# Editing a minibinder against a PqqD family protein

The starting design is a 67-residue minibinder with three helices and loops at either end. Its target is a PqqD family protein from the Bacteroidota/Chlorobiota group, possibly a single domain of it.

Target sequence: MEMFKKKNIYEGLNLLDLKPVRTFEFVIQDDYKVTLLIPKFRDKILGKYLQPIIKKKFFKVKLDTLGSFVWLNCDGQTTVRELAEKLKKQFGDAAEPADERVARFIQQLYRGDCITFNI

Starting design: QFFIEPIDEEEMREFLAEIRRFIRALRNSPSSDPELIRLIIRKLERLLERVEREGFYYFYFNGYYNQ

Predicted structure:
Amino acid sequence: MEMFKKKNIYEGLNLLDLKPVRTFEFVIQDDYKVTLLIPKFRDKILGKYLQPIIKKKFFKVKLDTLGSFVWLNCDGQTTVRELAEKLKKQFGDAAEPADERVARFIQQLYRGDCITFNI
Amino acid sequence: QFFIEPIDEEEMREFLAEIRRFIRALRNSPSSDPELIRLIIRKLERLLERVEREGFYYFYFNGYYNQ
């Protein structure tokens, strides 16, 4: 399941107790949704030799309203459990099942290097 | 359902085409460092294979660069 060594250091921990930290740049669009700026070449070699010469540096991945709220609260001080609680408080039934959806989203962001975890 | 709006598959296809052009250009050009060029080509080919097998979502989020 995990992609490299730093993911394995969280083995045995409850994901809900981890505190996500954003690692990539993003912009807030006019509709208040977040767009992630994901580097096209994250590999060490391709990033060194090809990333500097490509015209369009980033993939742009737009988050929906719920994803944008979660992303903006990934400040390194808020647990995944708290993110789900905040999402449910803000959006009610539209967020349900909040714990499962937030946890899945956080795992996907982690696999894509969009976040790491504090502590 | 994943908190992400639909992904622009046309942009991804254009990027894959750009990668294929890089590979062709690298193969057809003289180089002072042929081992580096071969490494770059191999990594680009693996990237194409991963995206073709795993789809564009894997390319964006599943860390296709990590083993």

The binder's opening loop runs alongside the target, making backbone hydrogen bonds with target K62 and D64, while binder F3 nestles among target L66, G67, L87, R101, V102 and F105. Helix 1 meets target K40, F41, I54 and F59. Helix 2 covers a greasy patch made of target I45, L46, Y49 and L50, and helix 3 and the tail reach target V61, Q108, R111 and G112.

Every structure and binding effect described here comes from computation, with no measurement behind it. Edits always refer to binder residues, and each mutant is compared with the parent, the best design up to that point.

## F2→I

F2→I is predicted to be harmless, with no real gain. The phenylalanine only grazes target F105 and Q108. The isoleucine lies against target R101, R104 and F105, and its backbone hydrogen-bonds to Q108. Meanwhile binder I4 trades target F105 for V61, so contacts may be redistributed more than strengthened. The starting design remains the parent.

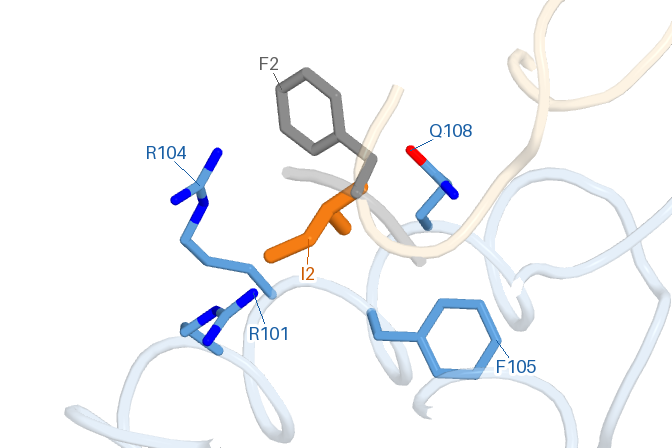
F2→I beside target R101, R104, F105 and Q108, with the old side chain gray, the new one orange and target residues blue. The close-ups each come from a single predicted structure, whose polar contacts are dashed; the text follows the consensus of the predictions, so the two can differ.

## F3→H/L44→F

With F3→H/L44→F, the modelled interface deteriorates sharply. Histidine keeps the backbone bond to target D64 and adds another hydrogen bond to it, but loses target L87, R101 and V102. F44 keeps target L46 and L50 while losing F41, and the pose shifts. A smaller, more polar ring probably suits the largely hydrophobic pocket around position 3 poorly, though either edit could be responsible. Neither is kept.

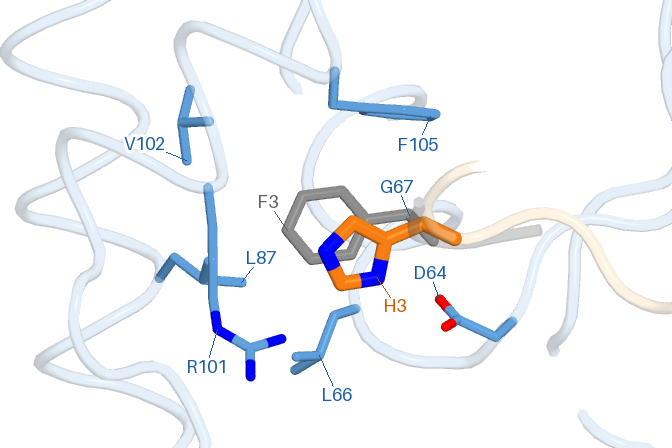
F3→H among target D64, L66, G67, L87, R101, V102 and F105.

## I40→M/L47→M

Computed binding goes up with I40→M/L47→M. Binder M40 retains the isoleucine's contacts with target Y49 and L50 and also reaches L46. Binder M47 settles against target F41, which the leucine only brushed. Methionine is long, unbranched and flexible, which plausibly lets it follow this hydrophobic surface more closely. The edits share the credit, and this mutant becomes the parent.

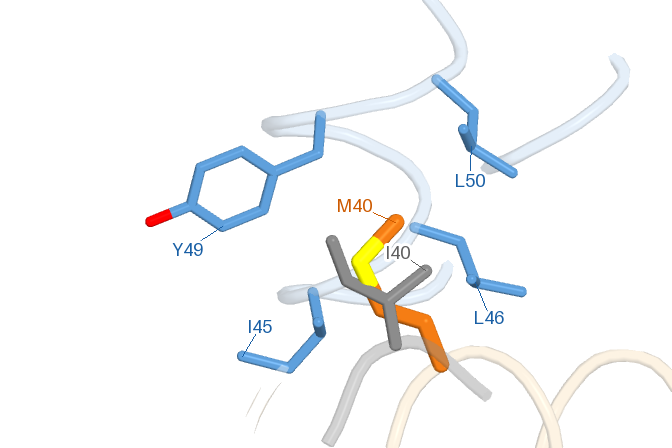
I40→M next to target I45, L46, Y49 and L50.

## E11→A/F15→L

The E11→A/F15→L mutant is expected to be a weaker binder. Binder E11 lies against target F59 and hydrogen-bonds to the backbone of target K60, and alanine does neither. At position 15, leucine keeps target K40 but loses F41 and F59. Both edits withdraw helix 1 from target F59, and this mutant alone cannot separate their effects. The parent stays.

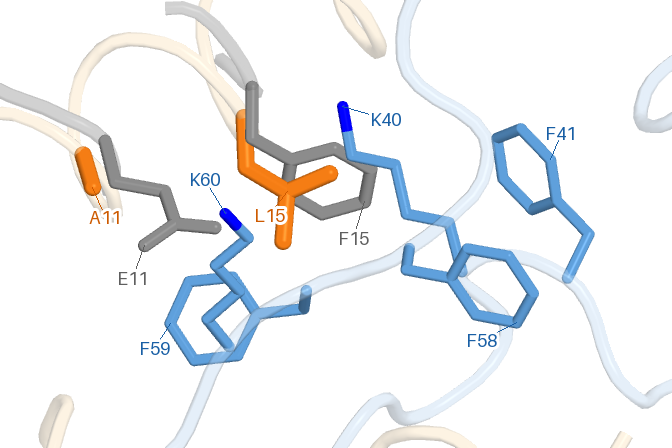
F15→L and E11→A with target K40, F41, F58, F59 and K60.

## F56→I

F56→I leaves computed binding about where it was. The phenylalanine rests on target F59, whereas isoleucine finds no lasting partner. Elsewhere, binder Y60 gains contact with target V61, and binder F61 makes a backbone hydrogen bond with target G112, perhaps offsetting the loss. The edit is not carried forward.

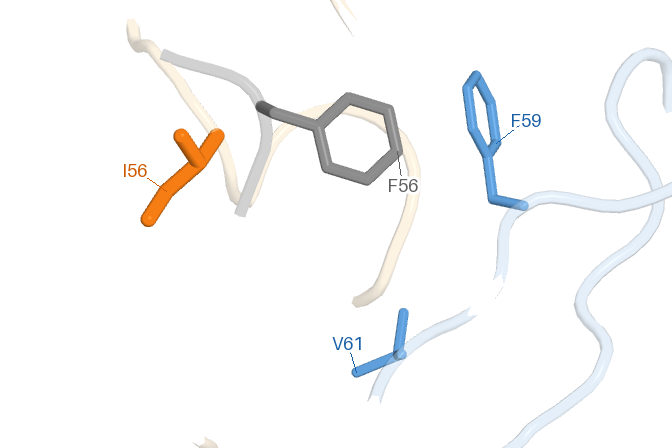
F56→I near target F59 and V61.

## F15→L

On its own, F15→L is predicted to be harmful. Leucine again holds only target K40, giving up F41 and F59, and binder E11 also slips off target F59. This edit is therefore enough to cause a decline without E11→A, although the lost contacts need not be the reason. The parent keeps F15.

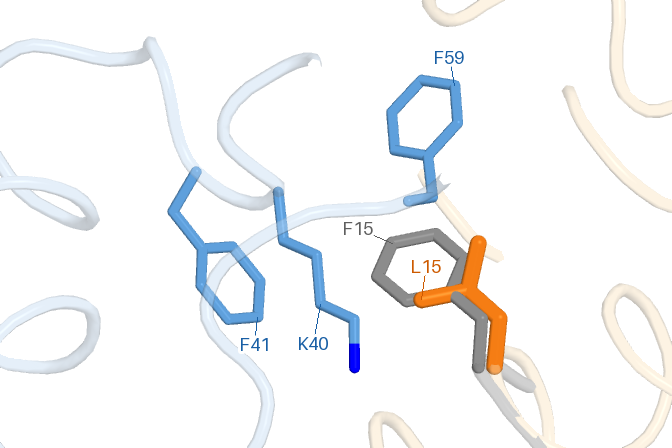
F15→L facing target K40, F41 and F59.

## L39→F/F56→I

L39→F/F56→I is much less likely to bind, by the model. F39 leans on target I45, which the parent's leucine scarcely reaches, and I56 again loses target F59. Since F56→I alone makes little difference, suspicion falls on L39→F or on the combination. The contacts do not explain so large a drop, and both edits are discarded.

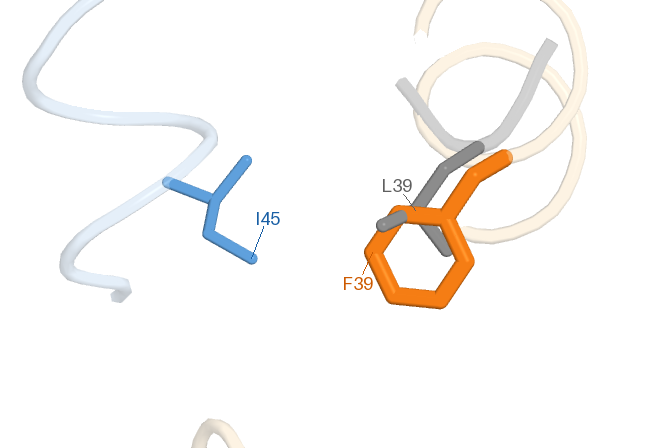
L39→F beside target I45.

## F59→Y/N66→R

The modelled interface improves with F59→Y/N66→R. Binder position 59 has no steady target contact with either ring. In the tail, N66 makes only glancing contacts, but R66 hydrogen-bonds to the backbone of target R111 and forms a salt bridge with target D113. Binder F2 also settles against target R101, R104 and F105. A long, positive side chain reaching an acidic partner is the likelier explanation, though no mutant isolates it. Both edits enter the new parent.

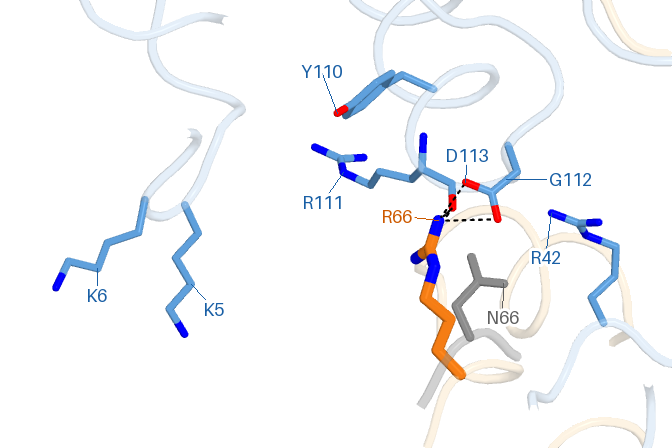
N66→R with target K5, K6, R42, Y110, R111, G112 and D113.

## F3→K/L36→V

Computed binding goes down with F3→K/L36→V. Binder V36 still touches target Y49, as leucine does. K3 holds on to target D64 but abandons the pocket, and in the shifted pose binder F2 moves onto target L66, G67 and V70. Burying a charge is costly, and the arrival of a neighbouring phenylalanine suggests that this site prefers a hydrophobic ring. A contribution from L36→V cannot be excluded. The parent is unchanged.

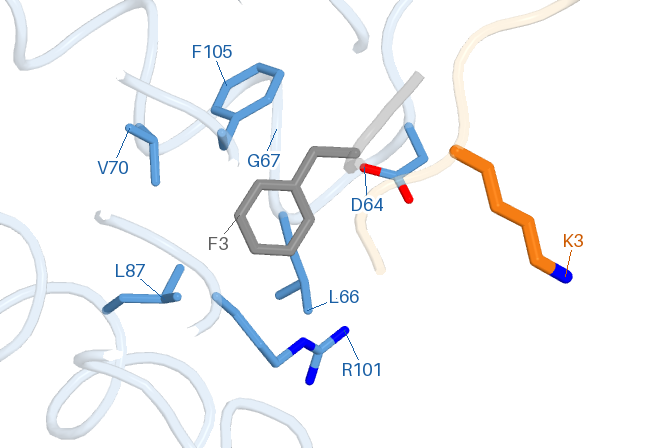
F3→K with target D64, L66, G67, V70, L87, R101 and F105.

## F22→D

F22→D makes for a weaker predicted binder. The phenylalanine sits against target F41, L50 and I54. Aspartate keeps only I54 of these and forms a salt bridge with target K40 as the pose shifts. An exposed ion pair probably cannot repay the loss of a ring covering hydrophobic surface, so F22 stays.

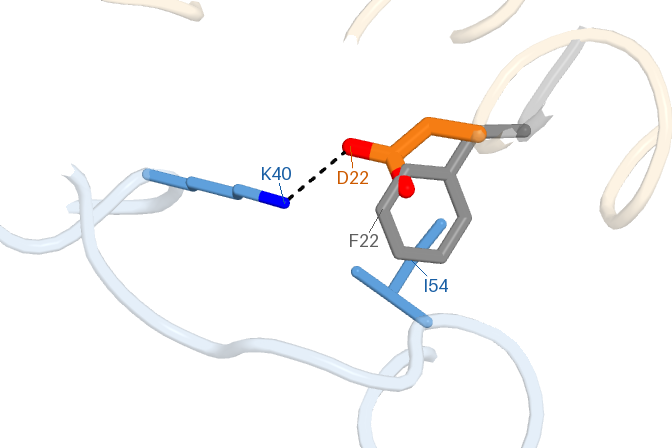
F22→D near target K40 and I54, with the old binder laid onto the new pose.

## E5→T/E18→P

E5→T/E18→P is predicted to be very harmful. Threonine preserves the backbone pairing with target K62 but loses the salt bridge to target K33. Proline touches target I54 in place of the glutamate's salt bridge to target K40. Lacking a backbone NH, it may also disturb helix 1. The damage could come from lost charges, a distorted helix or both, and the mutant is set aside.

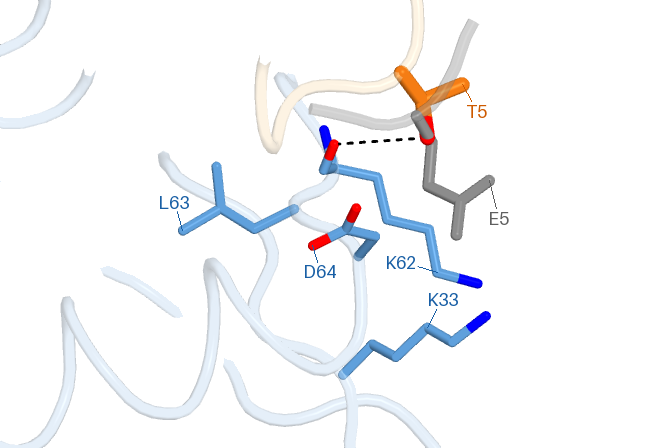
E5→T alongside target K33, K62, L63 and D64.

## F15→A

By the model, F15→A is about as likely to bind as the parent. Alanine gives up target K40, F41 and F59, but binder Y60 gains target F59 and a hydrogen bond to the backbone of target K40. That rearrangement may compensate. Because leucine fares worse in an earlier parent while alanine is tolerated here, side-chain size alone cannot explain this position. The edit is not adopted.

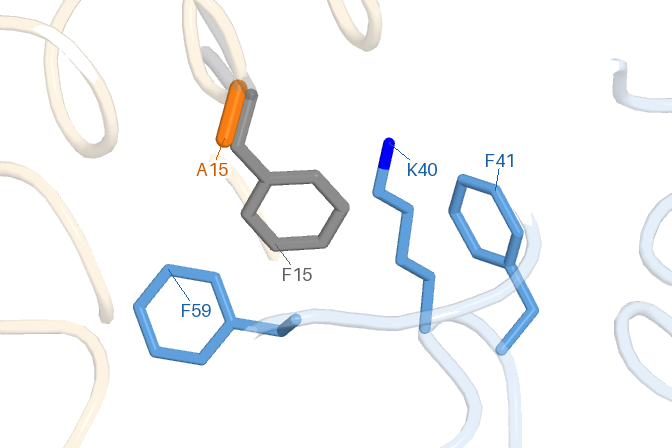
F15→A opposite target K40, F41 and F59.

## E5→P/F61→W

The modelled interface deteriorates with E5→P/F61→W. Proline touches target V61 and K62, but loses the salt bridge to target K33 and the backbone bond to K62. Binder F3 loses its backbone bond to target D64 as well. Tryptophan exchanges target Q108 for I38, G112 and C114. Disrupted backbone pairing is a plausible cause, though the bulkier ring may contribute. Neither edit is retained.

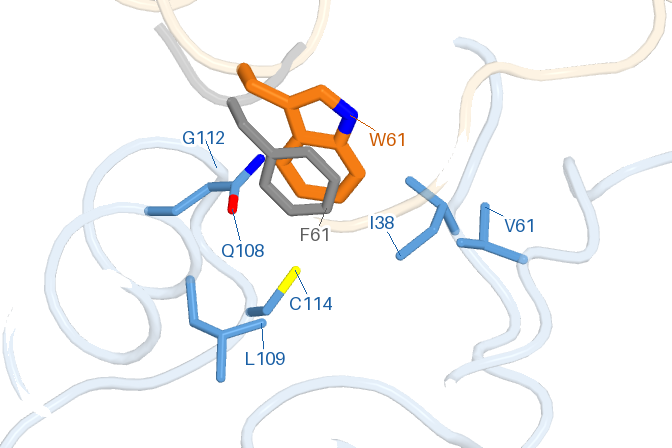
F61→W among target I38, V61, Q108, L109, G112 and C114.

## I4→H/Y57→M

I4→H/Y57→M is less likely to bind, according to the model. Position 4 leaves target F105 for K62 and D64, and M57 loses the tyrosine's contact with target V61. The opening loop appears to slide by a residue, with binder F2 replacing F3 as the backbone partner of target D64. This shift or the lost hydrophobic contacts could account for the decline, and the parent stands.

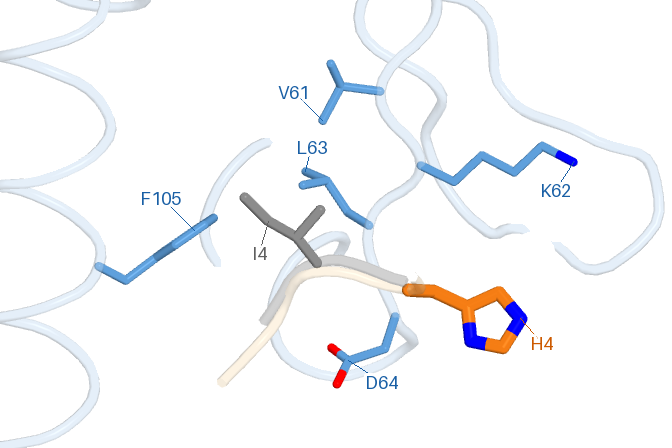
I4→H with target V61, K62, L63, D64 and F105.

## F15→Y

F15→Y is predicted to be helpful. Tyrosine keeps the ring against target K40 and F59, lets go of F41, and adds a hydrogen bond to the backbone of K40. Its hydroxyl offers something that phenylalanine, leucine and alanine all lack, which probably explains the gain. This mutant takes over as the parent.

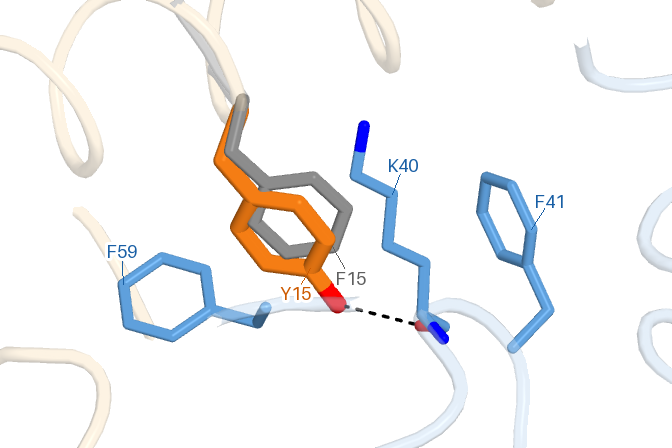
F15→Y against target K40, F41 and F59.

## E18→K

Computed binding goes down steeply with E18→K. The glutamate forms a salt bridge with target K40, whereas lysine merely skims target I54. Binder I7 and E11 also lose target F59. Reversing the charge presumably replaces attraction with repulsion, and the earlier mutant containing E18→P loses the same bridge and also fares much worse. E18 is kept.

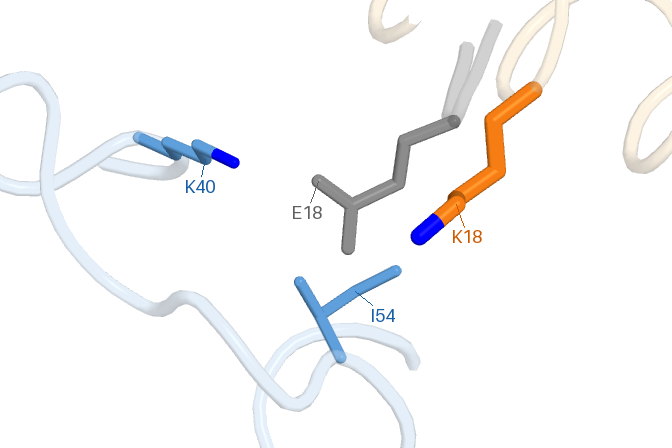
E18→K near target K40 and I54.

## The final design

The best design overall carries F15→Y/I40→M/L47→M/F59→Y/N66→R. It is expected to be a much stronger binder than the starting design, and its interface is predicted with confidence.

Final design: QFFIEPIDEEEMREYLAEIRRFIRALRNSPSSDPELIRLMIRKLERMLERVEREGFYYYYFNGYYRQ

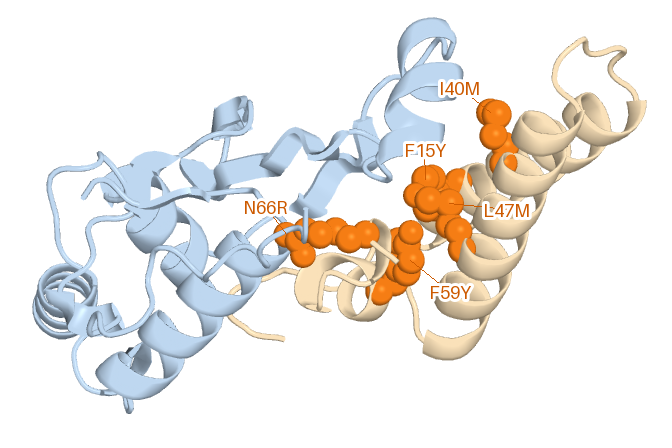
The whole final complex, with the target pale blue, the binder pale orange and side chains that differ from the start as orange spheres.

## What this target wants from a binder

The predictions favor an opening loop that pairs its backbone with target K62 and D64, with a hydrophobic ring at binder position 3 filling the pocket lined by target L66, L87, V102 and F105. They also favor hydrophobic cover over target F41, L46, Y49, L50 and I54, supplied by binder F22, L44 and the methionines at 40 and 47.

Around these patches, the favored polar residues have specific partners. Binder E18 pairs with target K40, and binder Y15 bonds to that residue's backbone. Binder E5 pairs with target K33, and binder R66 with target D113, though the evidence for these last two comes from combined edits.

The predictions argue against a positive charge at binder position 18, aspartate at 22 and leucine at 15. Less certainly, they disfavor polar residues at 3 or 4, proline at 5 or 18, and a bulky ring at 39. Binder positions 2 and 56 each tolerate isoleucine, so not every contact needs preserving, and a new contact does not guarantee better predicted binding.